Client: The target is the Defective in cullin neddylation protein from Rhizopus: MNCSRMGYITKNEWQHGMKALNVENESKLKVALSTAEQCIEKHDKEFEGLYNFCYPYAKSENQKSMDVEVAIALWQVLLVNRYPIVKSFIQFLQEKKPVKVINKDQWRSLLEFGRDIPEDLSGYDPVSYWPVLFDDFVEWKKKQESDV

The starting minibinder is: QSQKSPLPELLIKLLLRIISAFRRRIDDDDDDDDDDIIYFFLLMAYFYRVMRTLFGQPDEFLSLLTRAFTFIADDDDDDDDDDFFR

Predicted starting complex, target first:
């Protein structure tokens, strides 16, 4: 069986499987996680759902926004292998430190940016709907390429 | 491992925060959390990939995740008198 079955693990299946946990169940968990890892690359629509799922769970309950260090860690888990430009975006955030938190709009926009904007930035329109943080990133990256 | 990166510690703290938040959402909300359970499992698979490929510590991650899943199950039914003899 393939990725579709792994994507339909229910709350009840989780609860029953984990209650019987022992050494053999850890081995079964390893197989399940390895299978899911292979399936991730085949499910682009579900990736967007997963990506947006992460935001409310990764921020503190007392905060409206996610700490920038937490966002960077998640992006290394979720995006760096999908969109090479994200490595540069992380470098920008760490070098210039333009923000201390990432709001939900910035979080969603990075996925769209990686998907829609080529690495040479040729498709970026600063008059469009992008958050200002992305204008700053694009300016920084162009200076890196033309710096004298 | 001769040099520790701060990233693995941050990832573990982040993982524990996500598990705690997920447990509270499952307990508090309606029964429409089935998609959240699926996304949670897929997110754990992404963490497993990172721990395996970048840090070479898949077994440590599996051990942590196994305990976290037990925590989720126990929180729903804190009756751990599952003494099946009785």
């Amino acid at each position: 069986m393939n990725c579709s079955r792994m994507g339909y693990i229910t709350k009840n299946e989780w609860q029953h499987g984990m209650k019987a946990l022992n050494v053999e169940n850890e081995s079964k968990l390893k197989v399940a996680l390895s299978t899911a890892e292979q399936c991730i690359e085949k499910h682009d629509k579900e990736f967007e759902g997963l990506y947006n799922f992460c935001y409310p769970y990764a921020k503190s309950e007392n905060q409206k926004s996610m700490d920038v260090e937490v966002a960077i860690a998640l992006w290394q888990v979720l995006l760096v292998n999908r969109y090479p430009i994200v490595k540069s975006f992380i470098q920008f955030l760490q070098e210039k430190k333009p923000v201390k938190v990432i709001n939900k709009d910035q979080w969603r926009s990075l996925l769209e940016f990686g998907r829609d904007i080529p690495e040479d930035l040729s498709g970026y329109d600063p008059v469009s709907y992008w958050p200002v943080l992305f204008d700053d990133f694009v300016e920084w990256k162009k200076k890196q390429e033309s710096d004298v | 491992q001769s040099q520790k990166s701060p990233l693995p510690e941050l990832l573990i703290k982040l993982l524990l925060r996500i598990i705690s938040a997920f447990r509270r959402r499952i307990d508090d909300d309606d029964d429409d959390d089935d998609d959240d359970i699926i996304y949670f499992f897929l997110l754990m698979a992404y963490f497993y990939r990172v721990m395996r490929t970048l840090f070479g510590q898949p077994d440590e991650f599996l051990s942590l995740l196994t305990r976290a899943f037990t925590f989720i199950a126990d929180d729903d039914d804190d009756d751990d008198d599952d003494d099946f003899f009785r």

Consultant: All structures and binding effects here are computed predictions, not measurements.

Client: Is the interaction likely to be reinforced by Leu14Gln/Phe41Leu/Arg49His/Leu62Trp?

Consultant: No, likely undermined, so the starting design remains our template, the best so far. Originally, binder Leu14 and Phe41 sit against hydrophobic target patches, Arg49 forms a salt bridge with target Glu37, and Leu62 rests on target Glu26 and Lys30. The variant cannot be placed reliably, so its contacts cannot tell us which mutation matters.

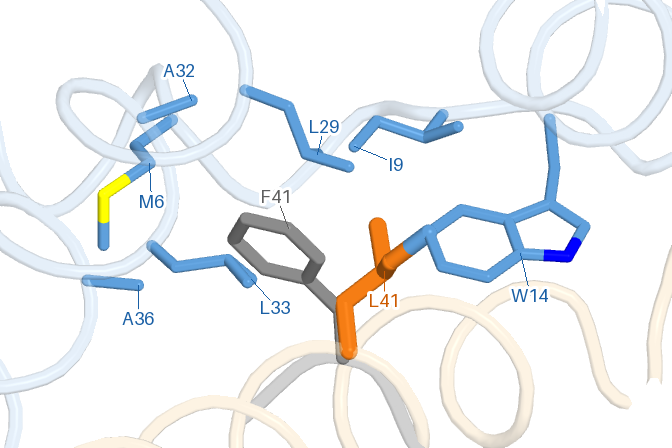
Phe41Leu, with the old side chain gray, the new one orange, and target residues, including Trp14, Leu33 and Ala36, blue. These views use one predicted model apiece and draw its polar contacts as dashes; the discussion ignores those that don't recur across predictions.

Client: Should Leu7Ile/Leu10Met be considered a downgrade from the template?

Consultant: No, it is predicted to be essentially a lateral move, and the template stays. Binder position 7 loses its contact with target Ala73, while Met10 only grazes target Glu69 and Ala73, suggesting that these contacts contribute little.

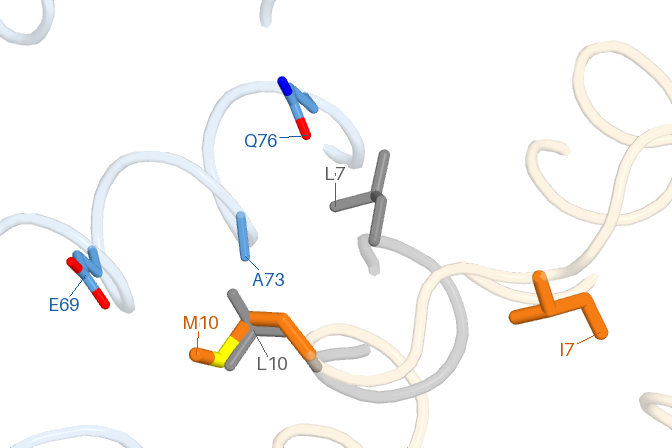
Leu7Ile and Leu10Met beside target Glu69, Ala73 and Gln76.

Client: Is Leu10Met/Thr66Gln a gain-of-affinity change?

Consultant: Yes, predicted affinity improves, and this becomes the template. Met10 keeps leucine's target partners. In helix 3, Thr66 touches target Leu21, whereas Gln66 reaches target Asn22, Glu26 and Leu29, with a backbone hydrogen bond to Asn22. That longer reach may explain the gain, though this step does not isolate it.

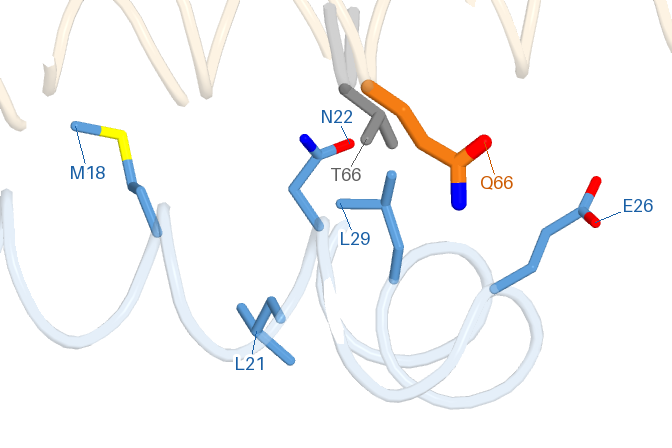
Thr66Gln near target Leu21, Asn22, Glu26 and Leu29.

Client: For binding, is Leu11Val/Phe41Val/Leu43Trp an upgrade or a downgrade?

Consultant: A large predicted downgrade. In the template, Leu11 meets target Ala73 and Val77, Phe41 meets target Trp14, Ala32, Leu33 and Ala36, and Leu43 meets target Cys54. The valines may leave gaps and tryptophan may crowd its site, but no dependable bound arrangement emerges to check this against.

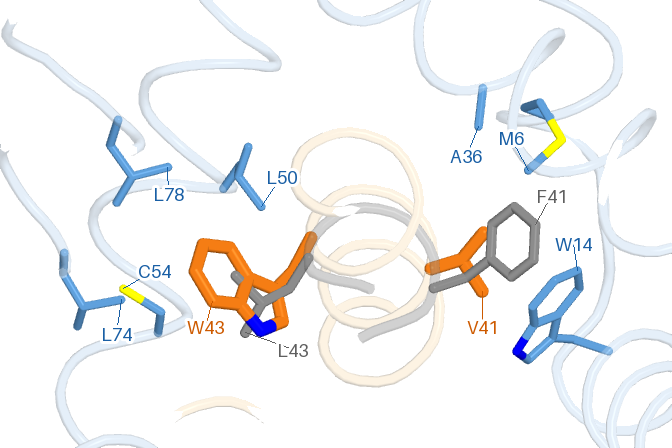
Phe41Val and Leu43Trp with target Trp14, Ala36, Leu50 and Cys54.

Client: Does Leu11Phe/Leu43Met make the association less stable?

Consultant: Yes, it is modelled as less stable. Both positions keep their partners, with Phe11 adding target Gln76 and Met43 adding target Phe53. However, binder Leu14 loses target Val70, and binder Phe22 loses target Phe53. The new side chains may gain contact at the expense of their neighbors' fit.

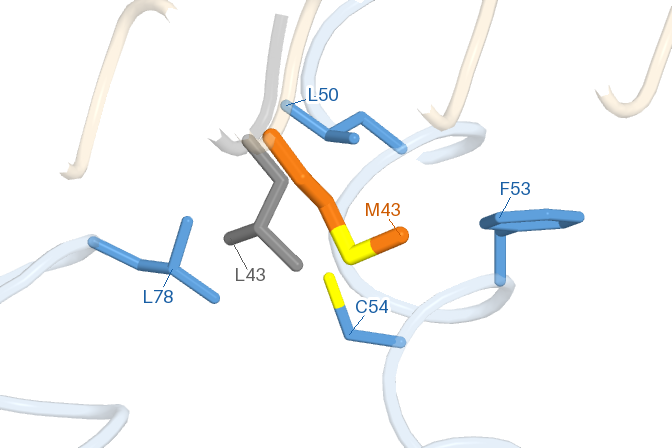
Leu43Met beside target Leu50, Phe53, Cys54 and Leu78.

Client: Is this a worse binder than the template after Ile37Arg/Tyr39Gln?

Consultant: Yes, it is expected to bind worse. Arg37 still lies against target Lys11 and Trp14, but brings a positive charge close to that lysine. Gln39 retains target Leu50 and Phe53 while losing Gly49. Charge repulsion, loss of the aromatic ring, or both could be responsible.

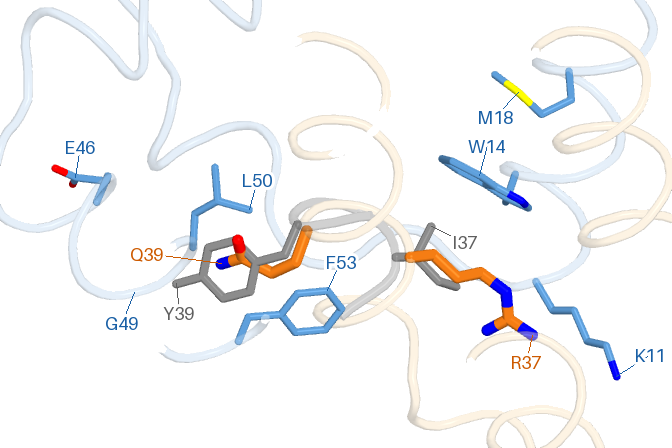
Ile37Arg and Tyr39Gln with target Lys11, Trp14, Leu50 and Phe53.

Client: Is Leu14His/Ile72Val likely to reinforce the interaction?

Consultant: No, it likely undermines it. Binder Leu14 nestles among target Ala58, Val70 and Leu74, and histidine keeps only Val70. Binder position 72 gives up just a faint contact with target Gln15, so a polar ring in a hydrophobic site is the likelier cause.

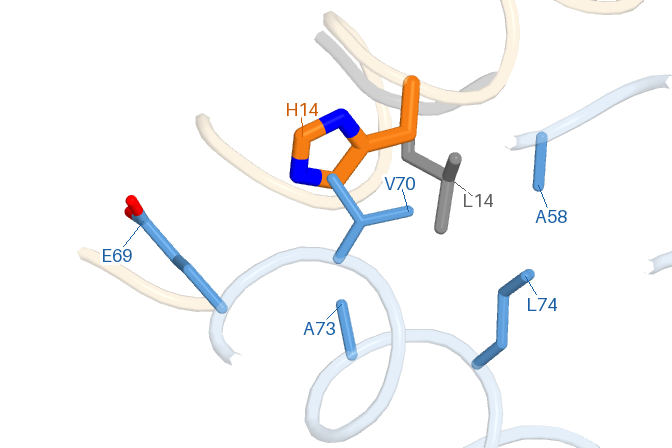
Leu14His among target Ala58, Val70 and Leu74.

Client: Should we count Ile18Phe/Arg24Asn/Tyr39Gln/Arg49His as a downgrade?

Consultant: Yes, a large one by prediction. It removes the arginines that form salt bridges, Arg24 with target Glu61 and Arg49 with target Glu37 and Glu41. It also replaces Ile18, against target Tyr57, and Tyr39, against target Phe53. The variant's placement is too uncertain to divide the blame.

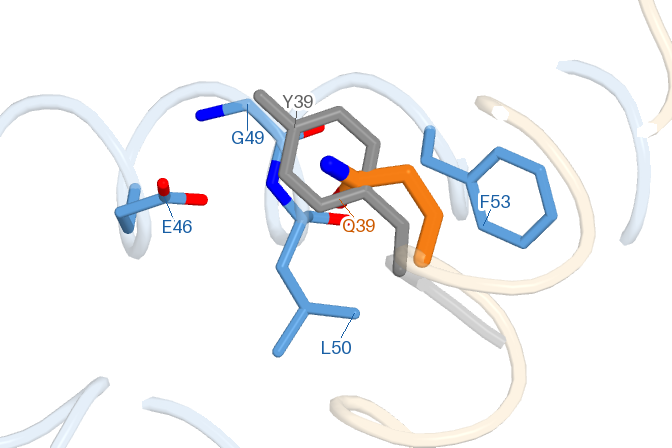
Tyr39Gln near target Gly49, Leu50 and Phe53.

Client: Does Tyr46Leu/Phe69Leu bring a gain in affinity?

Consultant: Yes, computed affinity improves, and both mutations enter the template. Binder Tyr46 lies against a hydrophobic target patch including Ile40, Phe47 and Leu78, which leucine only brushes. Binder Leu69 keeps target Met18 but loses Leu29 and Leu33. Thinner contacts do not readily explain a gain, although binder Arg52 recovers a salt bridge with target Glu37, which may help.

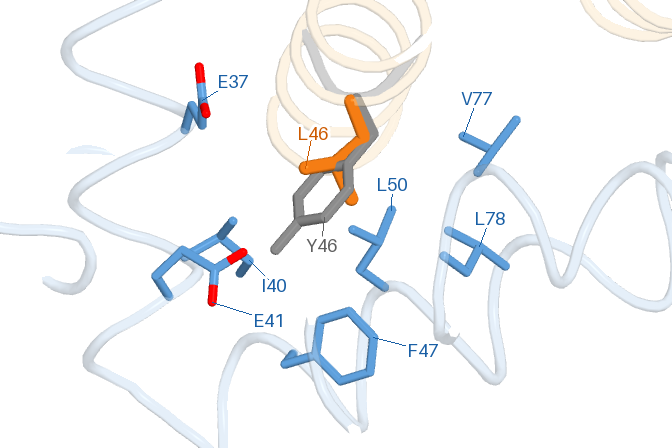
Tyr46Leu with target Glu37, Ile40, Phe47 and Leu78.

Client: Is Phe22Ser/Arg52Gln an upgrade or a downgrade?

Consultant: A large downgrade in predicted binding. Binder Phe22 rests against target Phe53 and Tyr57, which the small serine hardly reaches. Neutral Gln52 loses the salt bridge with target Glu37. Aromatic packing and charge pairing disappear together, so either could dominate.

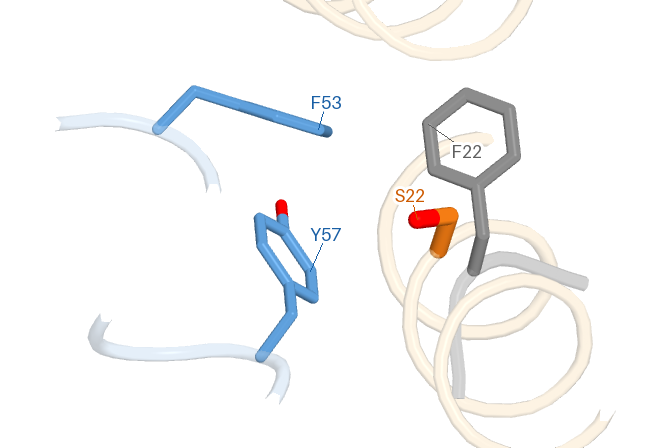
Phe22Ser beside target Phe53 and Tyr57.

Client: Does Leu14Asp/Ile18Val destabilize the association?

Consultant: Yes, the modelled association is far less stable. Asp14 touches only target Ala73, losing Ala58 and Leu74, and the shorter Val18 lets go of target Tyr57. Putting a charge against a nonpolar surface is usually costly, and probably compounds the lost packing.

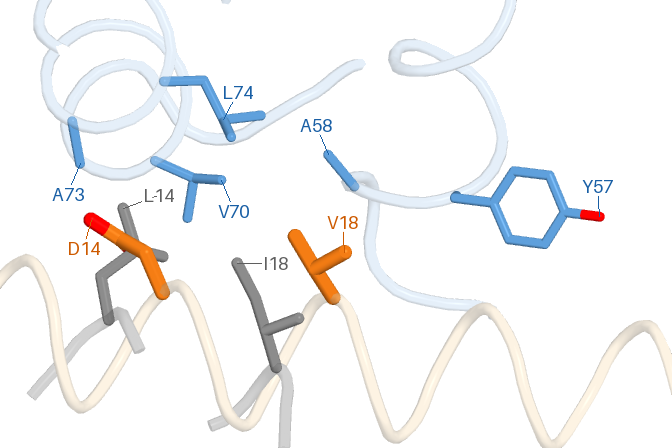
Leu14Asp and Ile18Val with target Tyr57, Ala58, Ala73 and Leu74.

Client: Is the binder worse after Pro8Arg/Phe47Tyr/Asp74Gln?

Consultant: No, it is predicted to bind better, and becomes the template. Binder Tyr47 keeps target Val77 but loses Leu74. Binder position 8 has no lasting contact before or after, and Gln74 drops aspartate's marginal contact with target Gln15. The contacts do not explain this improvement.

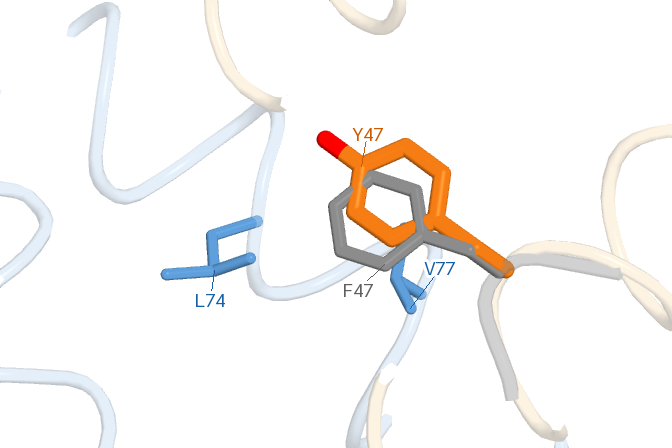
Phe47Tyr beside target Leu74 and Val77.

Client: Is the interaction likely to be strengthened by Leu14Phe/Tyr39Ser/Phe40Leu?

Consultant: No, likely greatly weakened, with no trustworthy bound structure. Phenylalanine may be too bulky for Leu14's place among target Ala58, Val70 and Leu74, while serine probably cannot match Tyr39's coverage of target Gly49, Leu50 and Phe53. Binder Phe40 only skims that same Phe53 in the template.

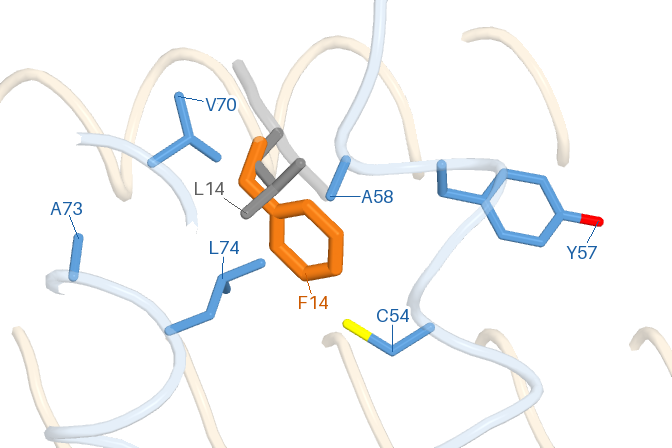
Leu14Phe among target Tyr57, Ala58, Val70 and Leu74.

Client: Would you consider Leu14Asn/Arg17Ile/Arg24Lys/Tyr39Glu a downgrade?

Consultant: Yes, a large predicted downgrade, and the binder shifts position. Asn14 leaves leucine's hydrophobic partners and hydrogen bonds to the target backbone at Tyr57 and Lys59. Ile17 trades a hydrogen bond to target Ala58 for contact with Tyr57, Lys24 loses the salt bridge with target Glu61, and Glu39 scarcely reaches target Leu50. The new bonds apparently cannot repay those losses.

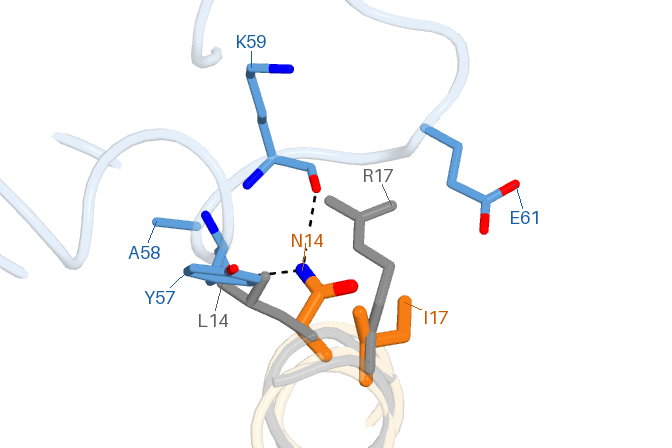
Leu14Asn and Arg17Ile near target Tyr57, Ala58 and Lys59, with the old binder overlaid on the new pose.

Client: Is Ala21Thr/Leu42Phe/Val50Thr/Thr70Tyr a gain-of-affinity step?

Consultant: Yes, expected affinity improves, and the template takes all four mutations. Phe42 keeps target Met6, Ala36, Ile40 and Leu50 and adds Cys39, perhaps filling that hydrophobic pocket more fully. Tyr70 leans on target Lys19, where threonine only grazes target Met18. Thr21 and Thr50 retain target Tyr57 and Val77, respectively. The larger rings are plausible contributors, but neither is tested alone.

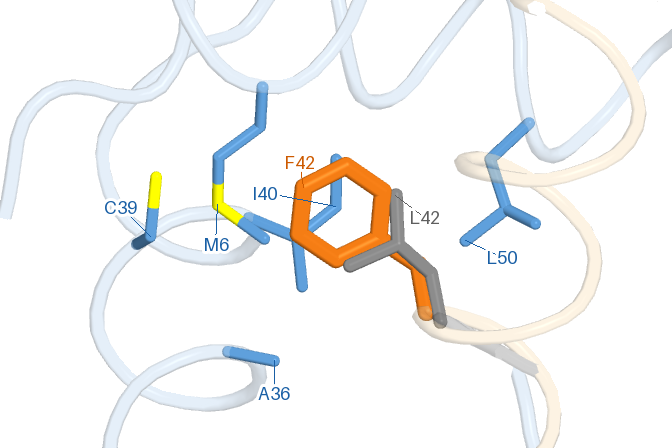
Leu42Phe among target Met6, Ala36, Cys39, Ile40 and Leu50.

Client: Is Ile26Lys/Arg67Lys an upgrade or a downgrade?

Consultant: Neither; the prediction is a sideways move, so the template stays. Binder Ile26 hardly meets target Lys11, and lysine puts a like charge nearby at no evident cost, perhaps because the site is peripheral. Binder position 67 has no persistent contact either way.

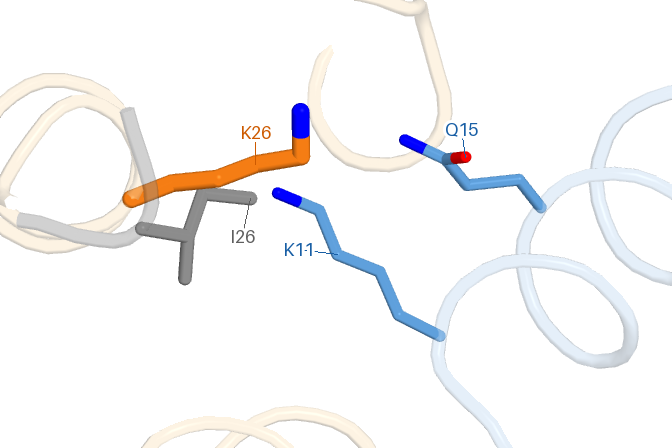
Ile26Lys near target Lys11 and Gln15.

Client: Does Arg17Lys/Arg25Lys/Phe41Met make the association less stable?

Consultant: Yes, far less stable in the prediction, and the binder moves. Lys17 preserves the hydrogen bond to the backbone of target Ala58 and adds one to Ser60, while Lys25 stays on target Tyr57. Met41 keeps target Ala36 and gains Met6, but loses Leu29, Ala32 and Leu33. Losing the rigid ring seems the likeliest cause, though the lysines may contribute.

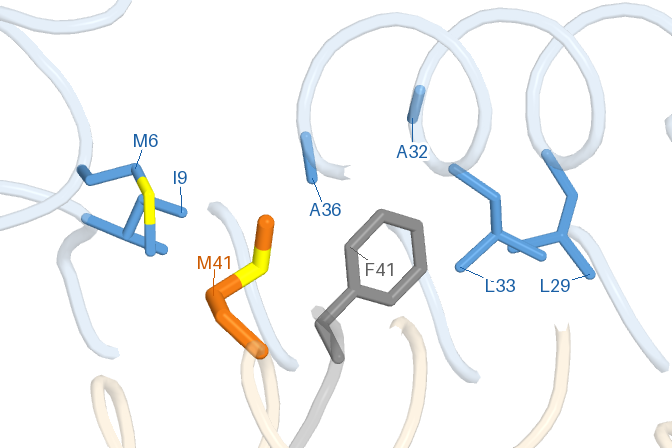
Phe41Met with target Met6, Leu29, Ala32, Leu33 and Ala36.

Client: Which design is best overall?

Consultant: The one carrying Pro8Arg/Leu10Met/Ala21Thr/Leu42Phe/Tyr46Leu/Phe47Tyr/Val50Thr/Thr66Gln/Phe69Leu/Thr70Tyr/Asp74Gln. It is predicted to bind far better than the start, with a confidently modelled interface.

Its sequence is: QSQKSPLREMLIKLLLRIISTFRRRIDDDDDDDDDDIIYFFFLMALYYRTMRTLFGQPDEFLSLLQRALYFIAQDDDDDDDDDFFR

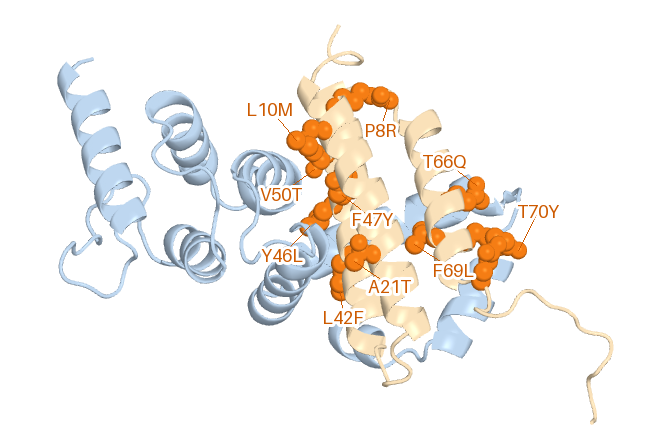
The whole final complex, with the target pale blue, the binder pale orange, and side chains that differ from the start as orange spheres.

Client: What does this target want from a binder?

Consultant: The predictions favor a closely fitted hydrophobic face with complementary charges around it. Because the mutations come in groups, individual preferences are inferences.

On binder helix 1, they favor Leu14 against target Ala58, Val70 and Leu74; every variant with a polar, charged or aromatic replacement there fares worse. Binder Ile18 and Phe22 supply nonpolar cover for target Tyr57. On helix 2, they favor aromatic rings: Tyr39 against target Phe53, Phe41 against target Leu33 and Ala36, and Phe42 beside target Cys39 and Ile40. Bulk is not needed everywhere, since leucines serve at binder positions 46 and 69.

Around that core, they favor binder Arg24 facing target Glu61, and binder Arg49 and Arg52 facing target Glu37. On helix 3, Gln66 offers hydrogen bonds to the target backbone, and Tyr70 covers target Lys19.

They disfavor shrinking the rings at binder positions 22, 39 and 41, removing the salt bridges, and placing a positive charge at binder position 37, beside target Lys11.